Substitutions in a nanobody against a C-type lectin domain-containing protein

The target was a C-type lectin domain-containing protein from Unidentata, and its sequence may represent a single domain. All structures and effects on binding described here came from computational prediction, not from experiment.

Target sequence: MGTAAYIIVALSFFGHWSGSPSAAAEDSIEGPSSPCPTDWLFYEGSCYGYFSDRKCWKEAEEECQQQGSHLASILTKKECCRLRRYLSRFRPDGDVWIGLHNIAKTPGSTSWQWSDGLIADHTQWSTGQPNNHGKTGEWCVELWRTTGFRKWNDELCSRKNSYVCKYEAEMSAAENDCE

Starting nanobody: QVQLQESGGGLVQPGSSLRLSCAASGFSFDKSAMHWVRQAPGKGPEWVSIIFAITGRKNYATSVKGRFSISRDNPSKTLYLQMNSLRPEDSAVYYCARQRGGYFSPNNVEELFAYRGQGTQVTVSS

Predicted complex (target, then binder):
Amino acid sequence: MGTAAYIIVALSFFGHWSGSPSAAAEDSIEGPSSPCPTDWLFYEGSCYGYFSDRKCWKEAEEECQQQGSHLASILTKKECCRLRRYLSRFRPDGDVWIGLHNIAKTPGSTSWQWSDGLIADHTQWSTGQPNNHGKTGEWCVELWRTTGFRKWNDELCSRKNSYVCKYEAEMSAAENDCE
Amino acid sequence: QVQLQESGGGLVQPGSSLRLSCAASGFSFDKSAMHWVRQAPGKGPEWVSIIFAITGRKNYATSVKGRFSISRDNPSKTLYLQMNSLRPEDSAVYYCARQRGGYFSPNNVEELFAYRGQGTQVTVSS
């Protein structure tokens, strides 16, 4: 059940407030003023949530969509860095699904797309990956635990992994007022 | 077995308020996005509102924005629709519906309608 993991995460976050530098203060403020649900990461306008239940890629994407989100896209190196630090708090014991999947219909070709519809310009493949080109089957992308979730691997979409969801947060009232 | 029971409908005057309830059982309510849909006599179903699981984010059809408010109580497995400033055109049978799968579009409300409860009648008449 995701509820138990959710509660544990909430308790760990509330104990970390201290007199940090301004950049760290922005990263560490996840209390009641966050636009994201409790225990979700807020970073550069997006909310990210980790779910420890192991699901095949399609089921994980459907679970994210039940929450108004998608499996996470990762568009920059900095986003990946922040996300992997968030994920490390949960100490996942396996790889973690993200939203990239191969939609190519022709053997030998790849057409990577984020499930949220964004263009897949940025990638952080591990050495030798993707290595399933030319093979039949559905290929989906995971953050590789052995790299500290820094690097990506393509894997059979039927494999069951924990996963991370992402959605764009609502703009703050101050930002809306400037319009 | 999935069961949804709507209640709280009735006959009211224009400008009145009503609060609809939907009691849910037979599925993981706290992990499911939930919808209100409505159907007036002689018309196809119309999507009204969604509340997402966990995040609690909400969205509304343009015809009801600012007047209707969707909410949920996960411990009691109950979905609500607060309807304010009711108009004659809001008259319909109101259904709650469980979202199955990950995709929903208001243009595909018929797929959602298959997972609805029995409905509760709302009649707004002067």

Residues are numbered sequentially along each chain, not by an antibody scheme.

The starting design gathered its three binding loops, the CDRs, around Q66 near the end of a target helix. The backbones of binder residues A33 (CDR1), A53 (CDR2), Q99 and G101 (CDR3) all hydrogen-bonded to that glutamine, while the backbone of Y103 bonded to target Q65. In CDR2, F52 lay against target Q66, Q67 and G68, and I54 against F51 and Q67. Binder T55 and R57 both touched target Y167, and K31 in CDR1 formed a salt bridge with target D53. This design was the first lead.

1. F52R+Y103L was predicted to impair binding severely. Binder F52 had covered target Q66 to G68, and Y103 had bonded to Q65, but the variant could not be placed reliably on the target. Two aromatic rings were removed together, so neither loss could be blamed alone.

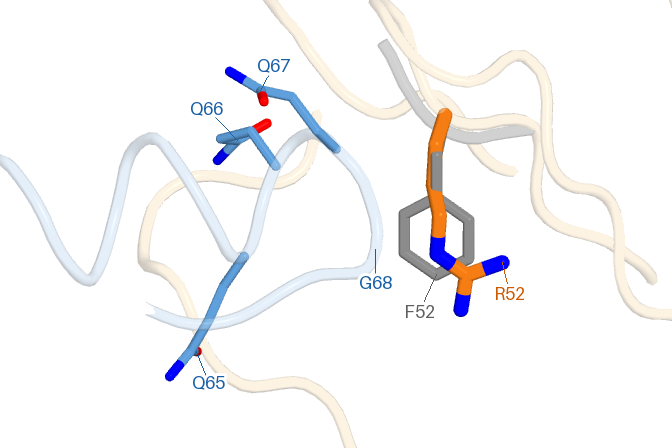
F52R overlaid on the earlier pose, with the old side chain in gray, the new one in orange and target Q65 to G68 in blue. Throughout, dashed lines are the polar contacts of just the one model drawn; a bond that most other predictions lack is treated as absent in the text.

2. With F52S alone, the modelled interaction became much weaker. No dependable pose emerged. Serine is small and polar and cannot cover target Q66, Q67 and G68 as a phenyl ring does, which suggested that this broad packing surface mattered.

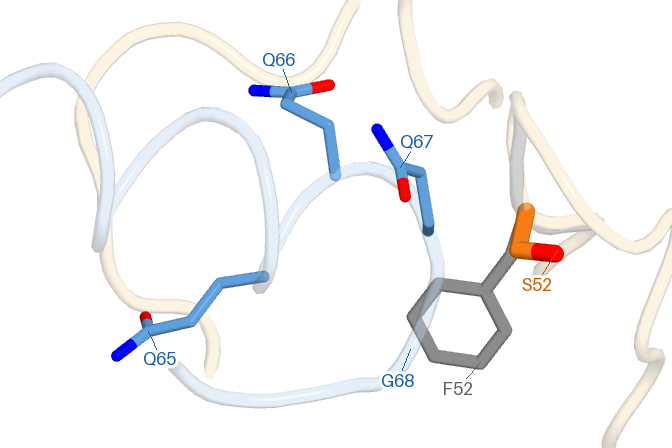
F52S overlaid on the earlier pose, beside target Q65, Q66, Q67 and G68.

3. G102I, in CDR3, had a strongly negative predicted effect. The glycine had only grazed target E62 and Q65, yet with isoleucine the complex became uncertain. A residue with little contact can still matter, because glycine takes up minimal room and allows backbone angles that other residues resist.

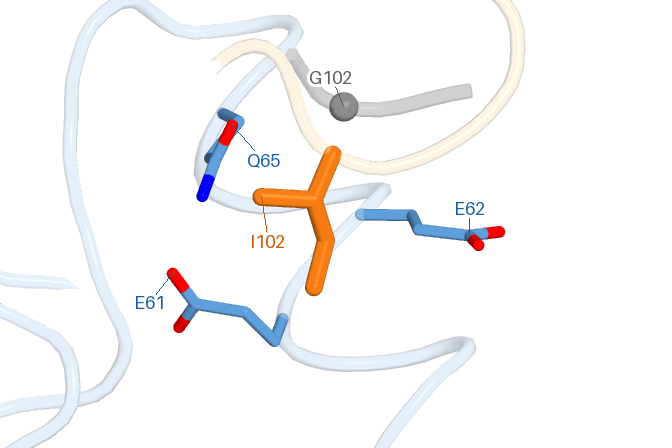
G102I with target E61, E62 and Q65.

4. G102V was predicted to be very harmful. The light contact with target E62 and Q65 again gave way to an unreliable pose. Valine is smaller than isoleucine but also branches close to the backbone, so it may have crowded the helix or strained the loop in the same way.

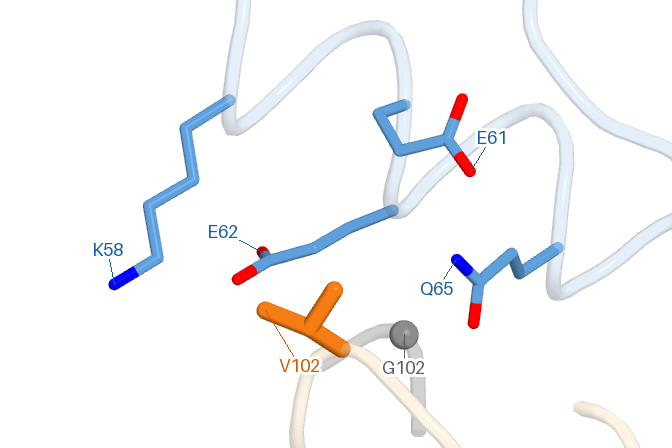
G102V near target K58, E61, E62 and Q65.

5. A53Q+G102L greatly weakened the modelled interaction. Binder A53 had shared a backbone-to-backbone hydrogen bond with target Q66, and G102 had sat beside the same helix. With both enlarged, no convincing placement was found. The earlier designs made the glycine's loss a plausible cause, though A53Q may have contributed.

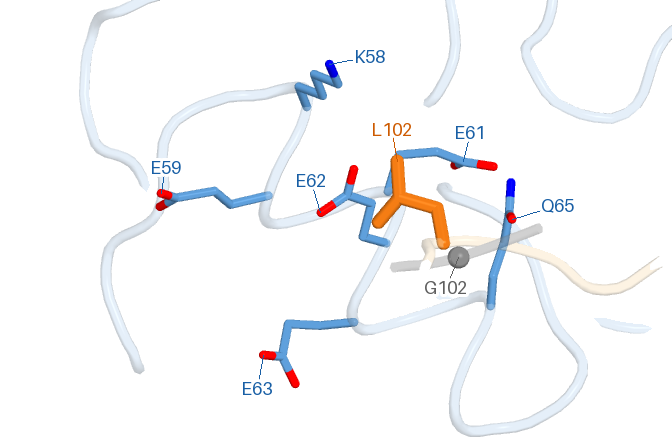
G102L overlaid on the earlier pose, near target residues including E61, E62 and Q65.

6. For T55L, in CDR2, the predicted effect was sharply negative. Threonine had nestled among target P37, W40, Q67 and Y167 while hydrogen-bonding to the Q67 backbone; the variant had no trustworthy pose. Leucine might seem suited to such hydrophobic neighbours, but it is bulkier and lacks the hydroxyl, and either difference could have mattered.

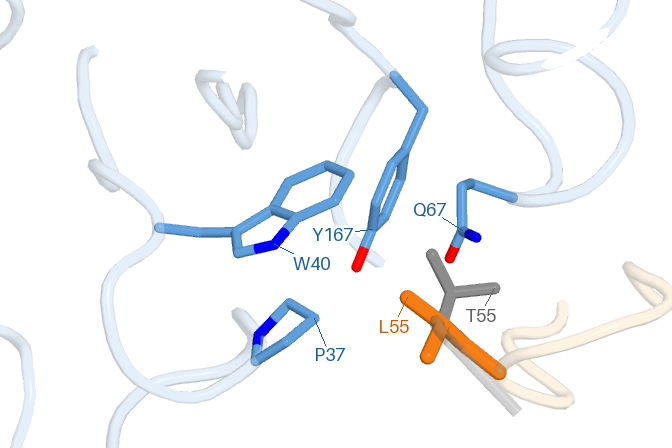
T55L among target P37, W40, Q67 and Y167.

7. S32A+G101K was predicted to impair binding heavily. Binder S32 had merely brushed target Q66, whereas the G101 backbone had hydrogen-bonded to it. The new contacts could not be read with confidence. A long lysine may have distorted CDR3, but its effect was not separated from that of S32A.

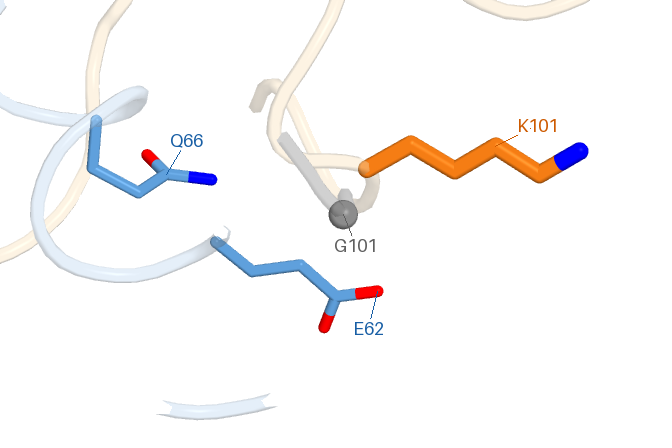
G101K overlaid on the earlier pose, with target E62 and Q66.

8. Q99I made the modelled interaction far weaker. The backbone of this CDR3 residue had bonded to target Q66, and the variant found no reliable position. Isoleucine has the same backbone groups, but its branched, nonpolar side chain may have changed how the loop presented them.

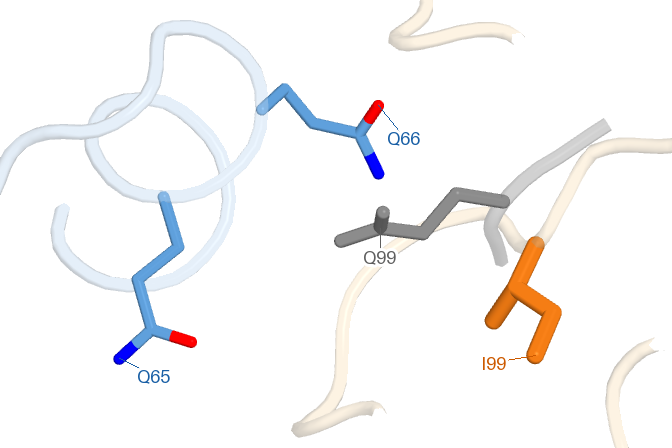
Q99I overlaid on the earlier pose, next to target Q65 and Q66.

9. K31R was predicted to improve binding. Lysine had formed a salt bridge with target D53 alone, while arginine paired with both D53 in a loop and E63 on the helix. Its longer reach and broad, positively charged guanidinium group probably let it span the two acids. This design became the current lead.

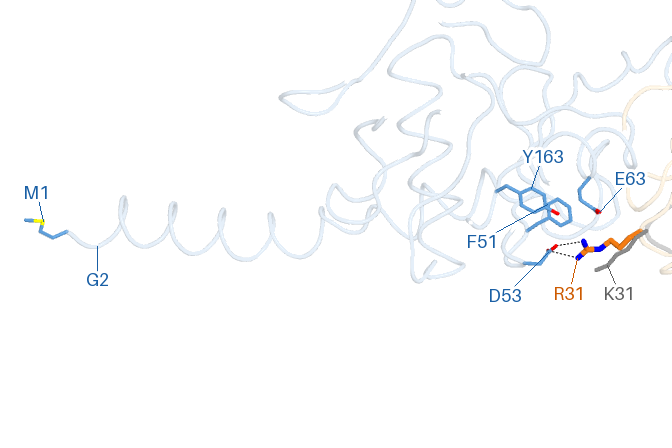
K31R with target residues including F51, D53, E63 and Y163.

10. G101E, added to the K31R design, was predicted to be highly harmful. Glycine had offered its backbone to target Q66, but glutamate left the pose unresolved. Designs with either charge here had now fared badly, which hinted at a problem of space or backbone shape more than charge.

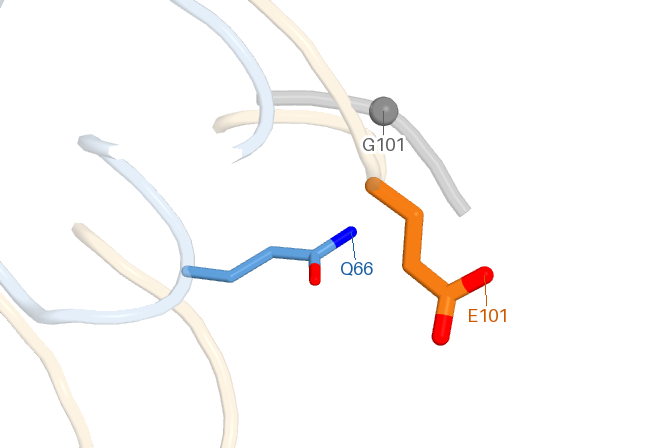
G101E beside target Q66.

11. The predicted effect of Q99N+F113L was strongly negative. Binder N99 kept the backbone bond to target Q66 and added a side-chain hydrogen bond and packing, while position 113 had no lasting target contact before or after. Binder R31 and I54 gained contacts too, but G101 lost its bond to Q66 and T55 its packing on P37. Those losses may have outweighed the gains, or F113L may have unsettled CDR3 from within. New contacts alone did not make a better design.

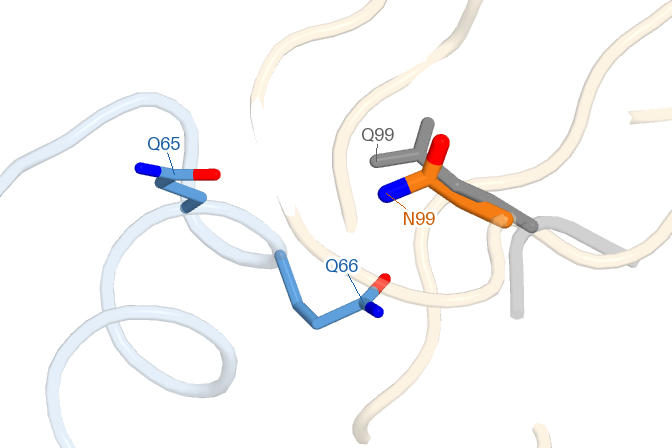
Q99N with target Q65 and Q66.

12. Q99H weakened the modelled interaction. Histidine rested against target Q66 without glutamine's backbone hydrogen bond, and binder G101 lost its own bond to Q66, although I54 gained one to Q67. As with asparagine, a change at position 99 seemed to disturb the loop two residues further on.

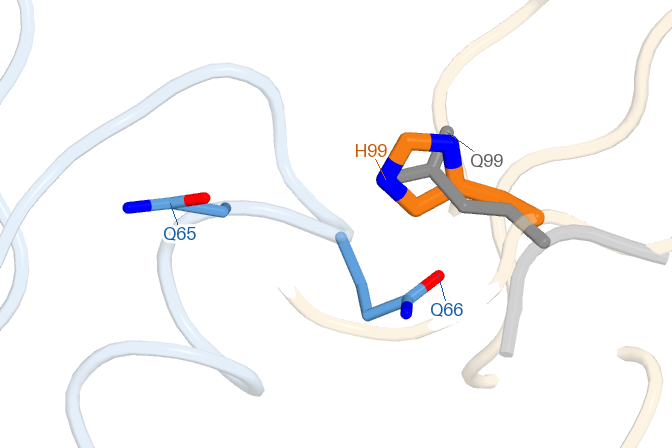
Q99H alongside target Q65 and Q66.

13. R57M+G101S was predicted to impair binding greatly. Binder R57 had bonded to the target G68 backbone and leaned on Y167, whereas methionine made no persistent contact. S101 retained the backbone bond to Q66, but the nanobody shifted and its A53 lost the backbone pairing with that residue. Either substitution could have caused the movement.

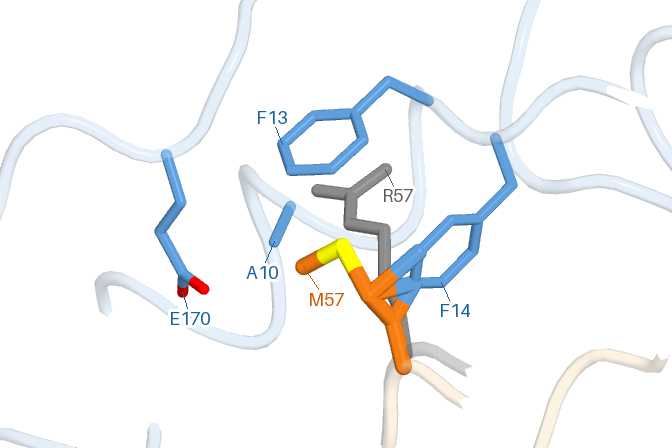
R57M with the old binder overlaid on the new pose, showing target A10, F13, F14 and E170.

14. R31K+F52Y had a negative predicted effect. Tyrosine preserved the packing on target Q66 to G68, but the restored lysine scarcely reached D53 and Q66, and arginine's salt bridges were gone. Binder I54 also came away from target F51. Given design 9, the reversal probably contributed, leaving the effect of the tyrosine uncertain.

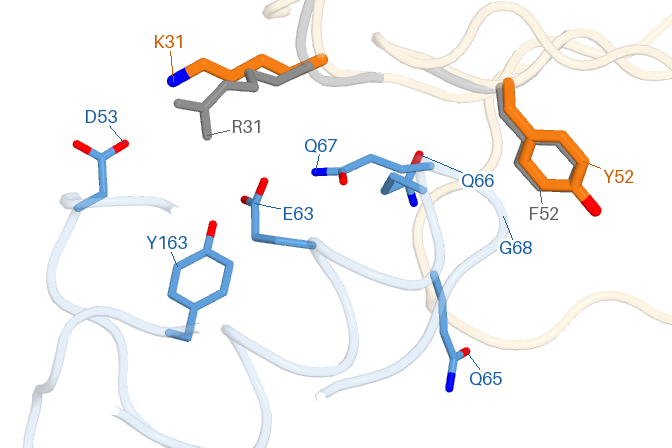
R31K+F52Y with target D53, E63, Q65 to G68 and Y163.

15. With F52T+I54D, the modelled interaction became far weaker. The original CDR2 pair had covered target F51 and Q66 to G68, and their replacements gave no credible pose. Losing the ring and putting a carboxylate beside the hydrophobic F51 were both plausible costs, though their shares were unknown.

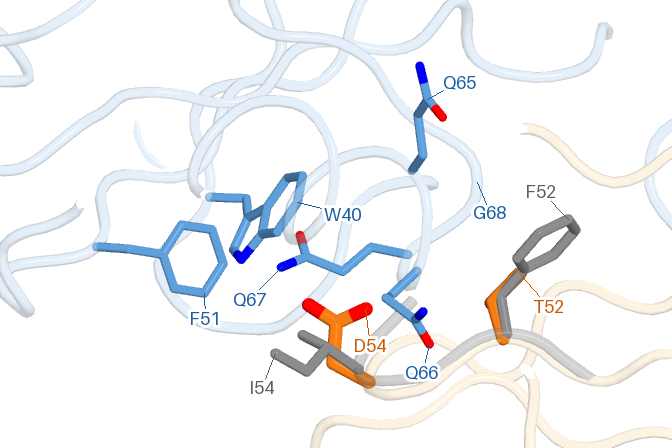
F52T+I54D overlaid on the earlier pose, with target W40, F51 and Q65 to G68.

16. A53G was predicted to be helpful. Glycine kept the backbone pairing with target Q66, and the backbones of binder R31 and I54 gained hydrogen bonds to Q67. R31 also settled against target F51, while giving up its salt bridge with E63. Removing a methyl group may have let the neighbouring residues fit the helix end more closely. The current lead now carried K31R+A53G.

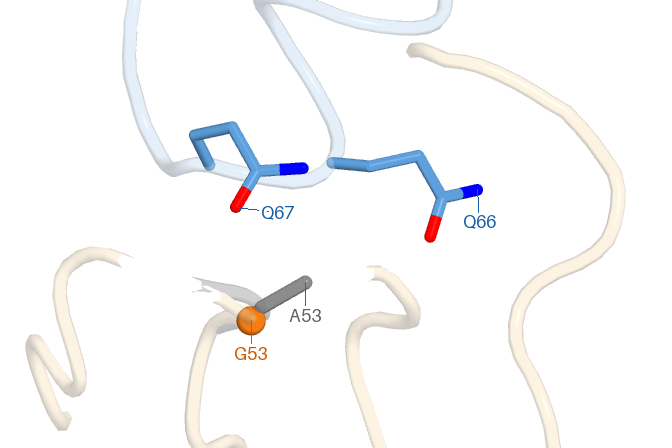
A53G next to target Q66 and Q67.

17. R57L+S105L strengthened the modelled interaction. Leucine at 57 lost arginine's hydrogen bond to target G68 but stayed against Y167, a suitable partner for a nonpolar side chain. Position 105 in CDR3 had no steady contact in either form. The pose shifted, and binder Y103 now touched G68 and hydrogen-bonded to the backbones of target G68 and S69. The benefit therefore seemed indirect and could not be assigned to either substitution. Both were kept.

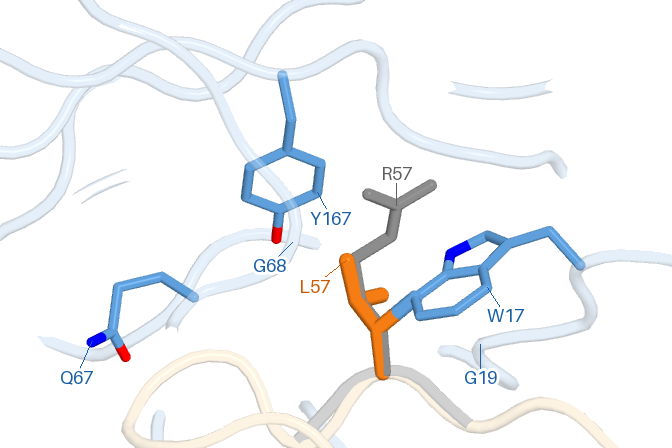
R57L with the old binder overlaid on the new pose, showing target W17, G19, Q67, G68 and Y167.

The best design overall was design 17, carrying K31R+A53G+R57L+S105L. Its predicted binding was much better than that of the starting design, and its interface was modelled with confidence. In that final model, binder R31 paired with both D53 and E63 and also contacted target F51, Q67 and Y163.

Final sequence: QVQLQESGGGLVQPGSSLRLSCAASGFSFDRSAMHWVRQAPGKGPEWVSIIFGITGLKNYATSVKGRFSISRDNPSKTLYLQMNSLRPEDSAVYYCARQRGGYFLPNNVEELFAYRGQGTQVTVSS

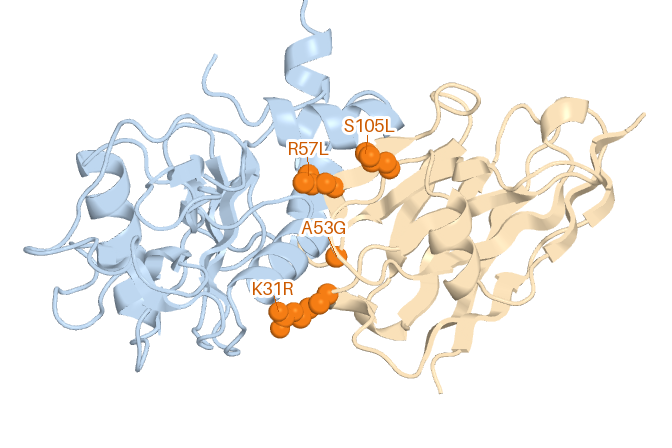
The whole final complex, with the target in pale blue, the binder in pale orange and the side chains that differ from the start as orange spheres.

The predictions favored a binder that surrounded target Q65 to Q67 with backbone hydrogen bonds, supplied by positions 31, 33, 53, 54, 99, 101 and 103. At this core they preferred glycine at 53, 101 and 102 and glutamine at 99, probably because these let the loops fit closely. Around it they favored arginine at 31 for the target's acidic D53 and E63, an aromatic ring at 52 over Q66 to G68, and a hydrophobic I54 with a small, hydroxyl-bearing T55 against P37 and W40. Tyrosine at 103 reached the target loop beyond the helix, and the leucines at 57 and 105 were supported only as a pair.

The predictions argued against adding side chains at binder positions 101 and 102, replacing Q99, shrinking F52 to a small polar residue, or exchanging T55 for leucine. Charges at 52 or 54 also looked unfavorable, although they were tried only alongside other substitutions. Above all, the favored designs kept the backbone hydrogen bonds to target Q66 intact.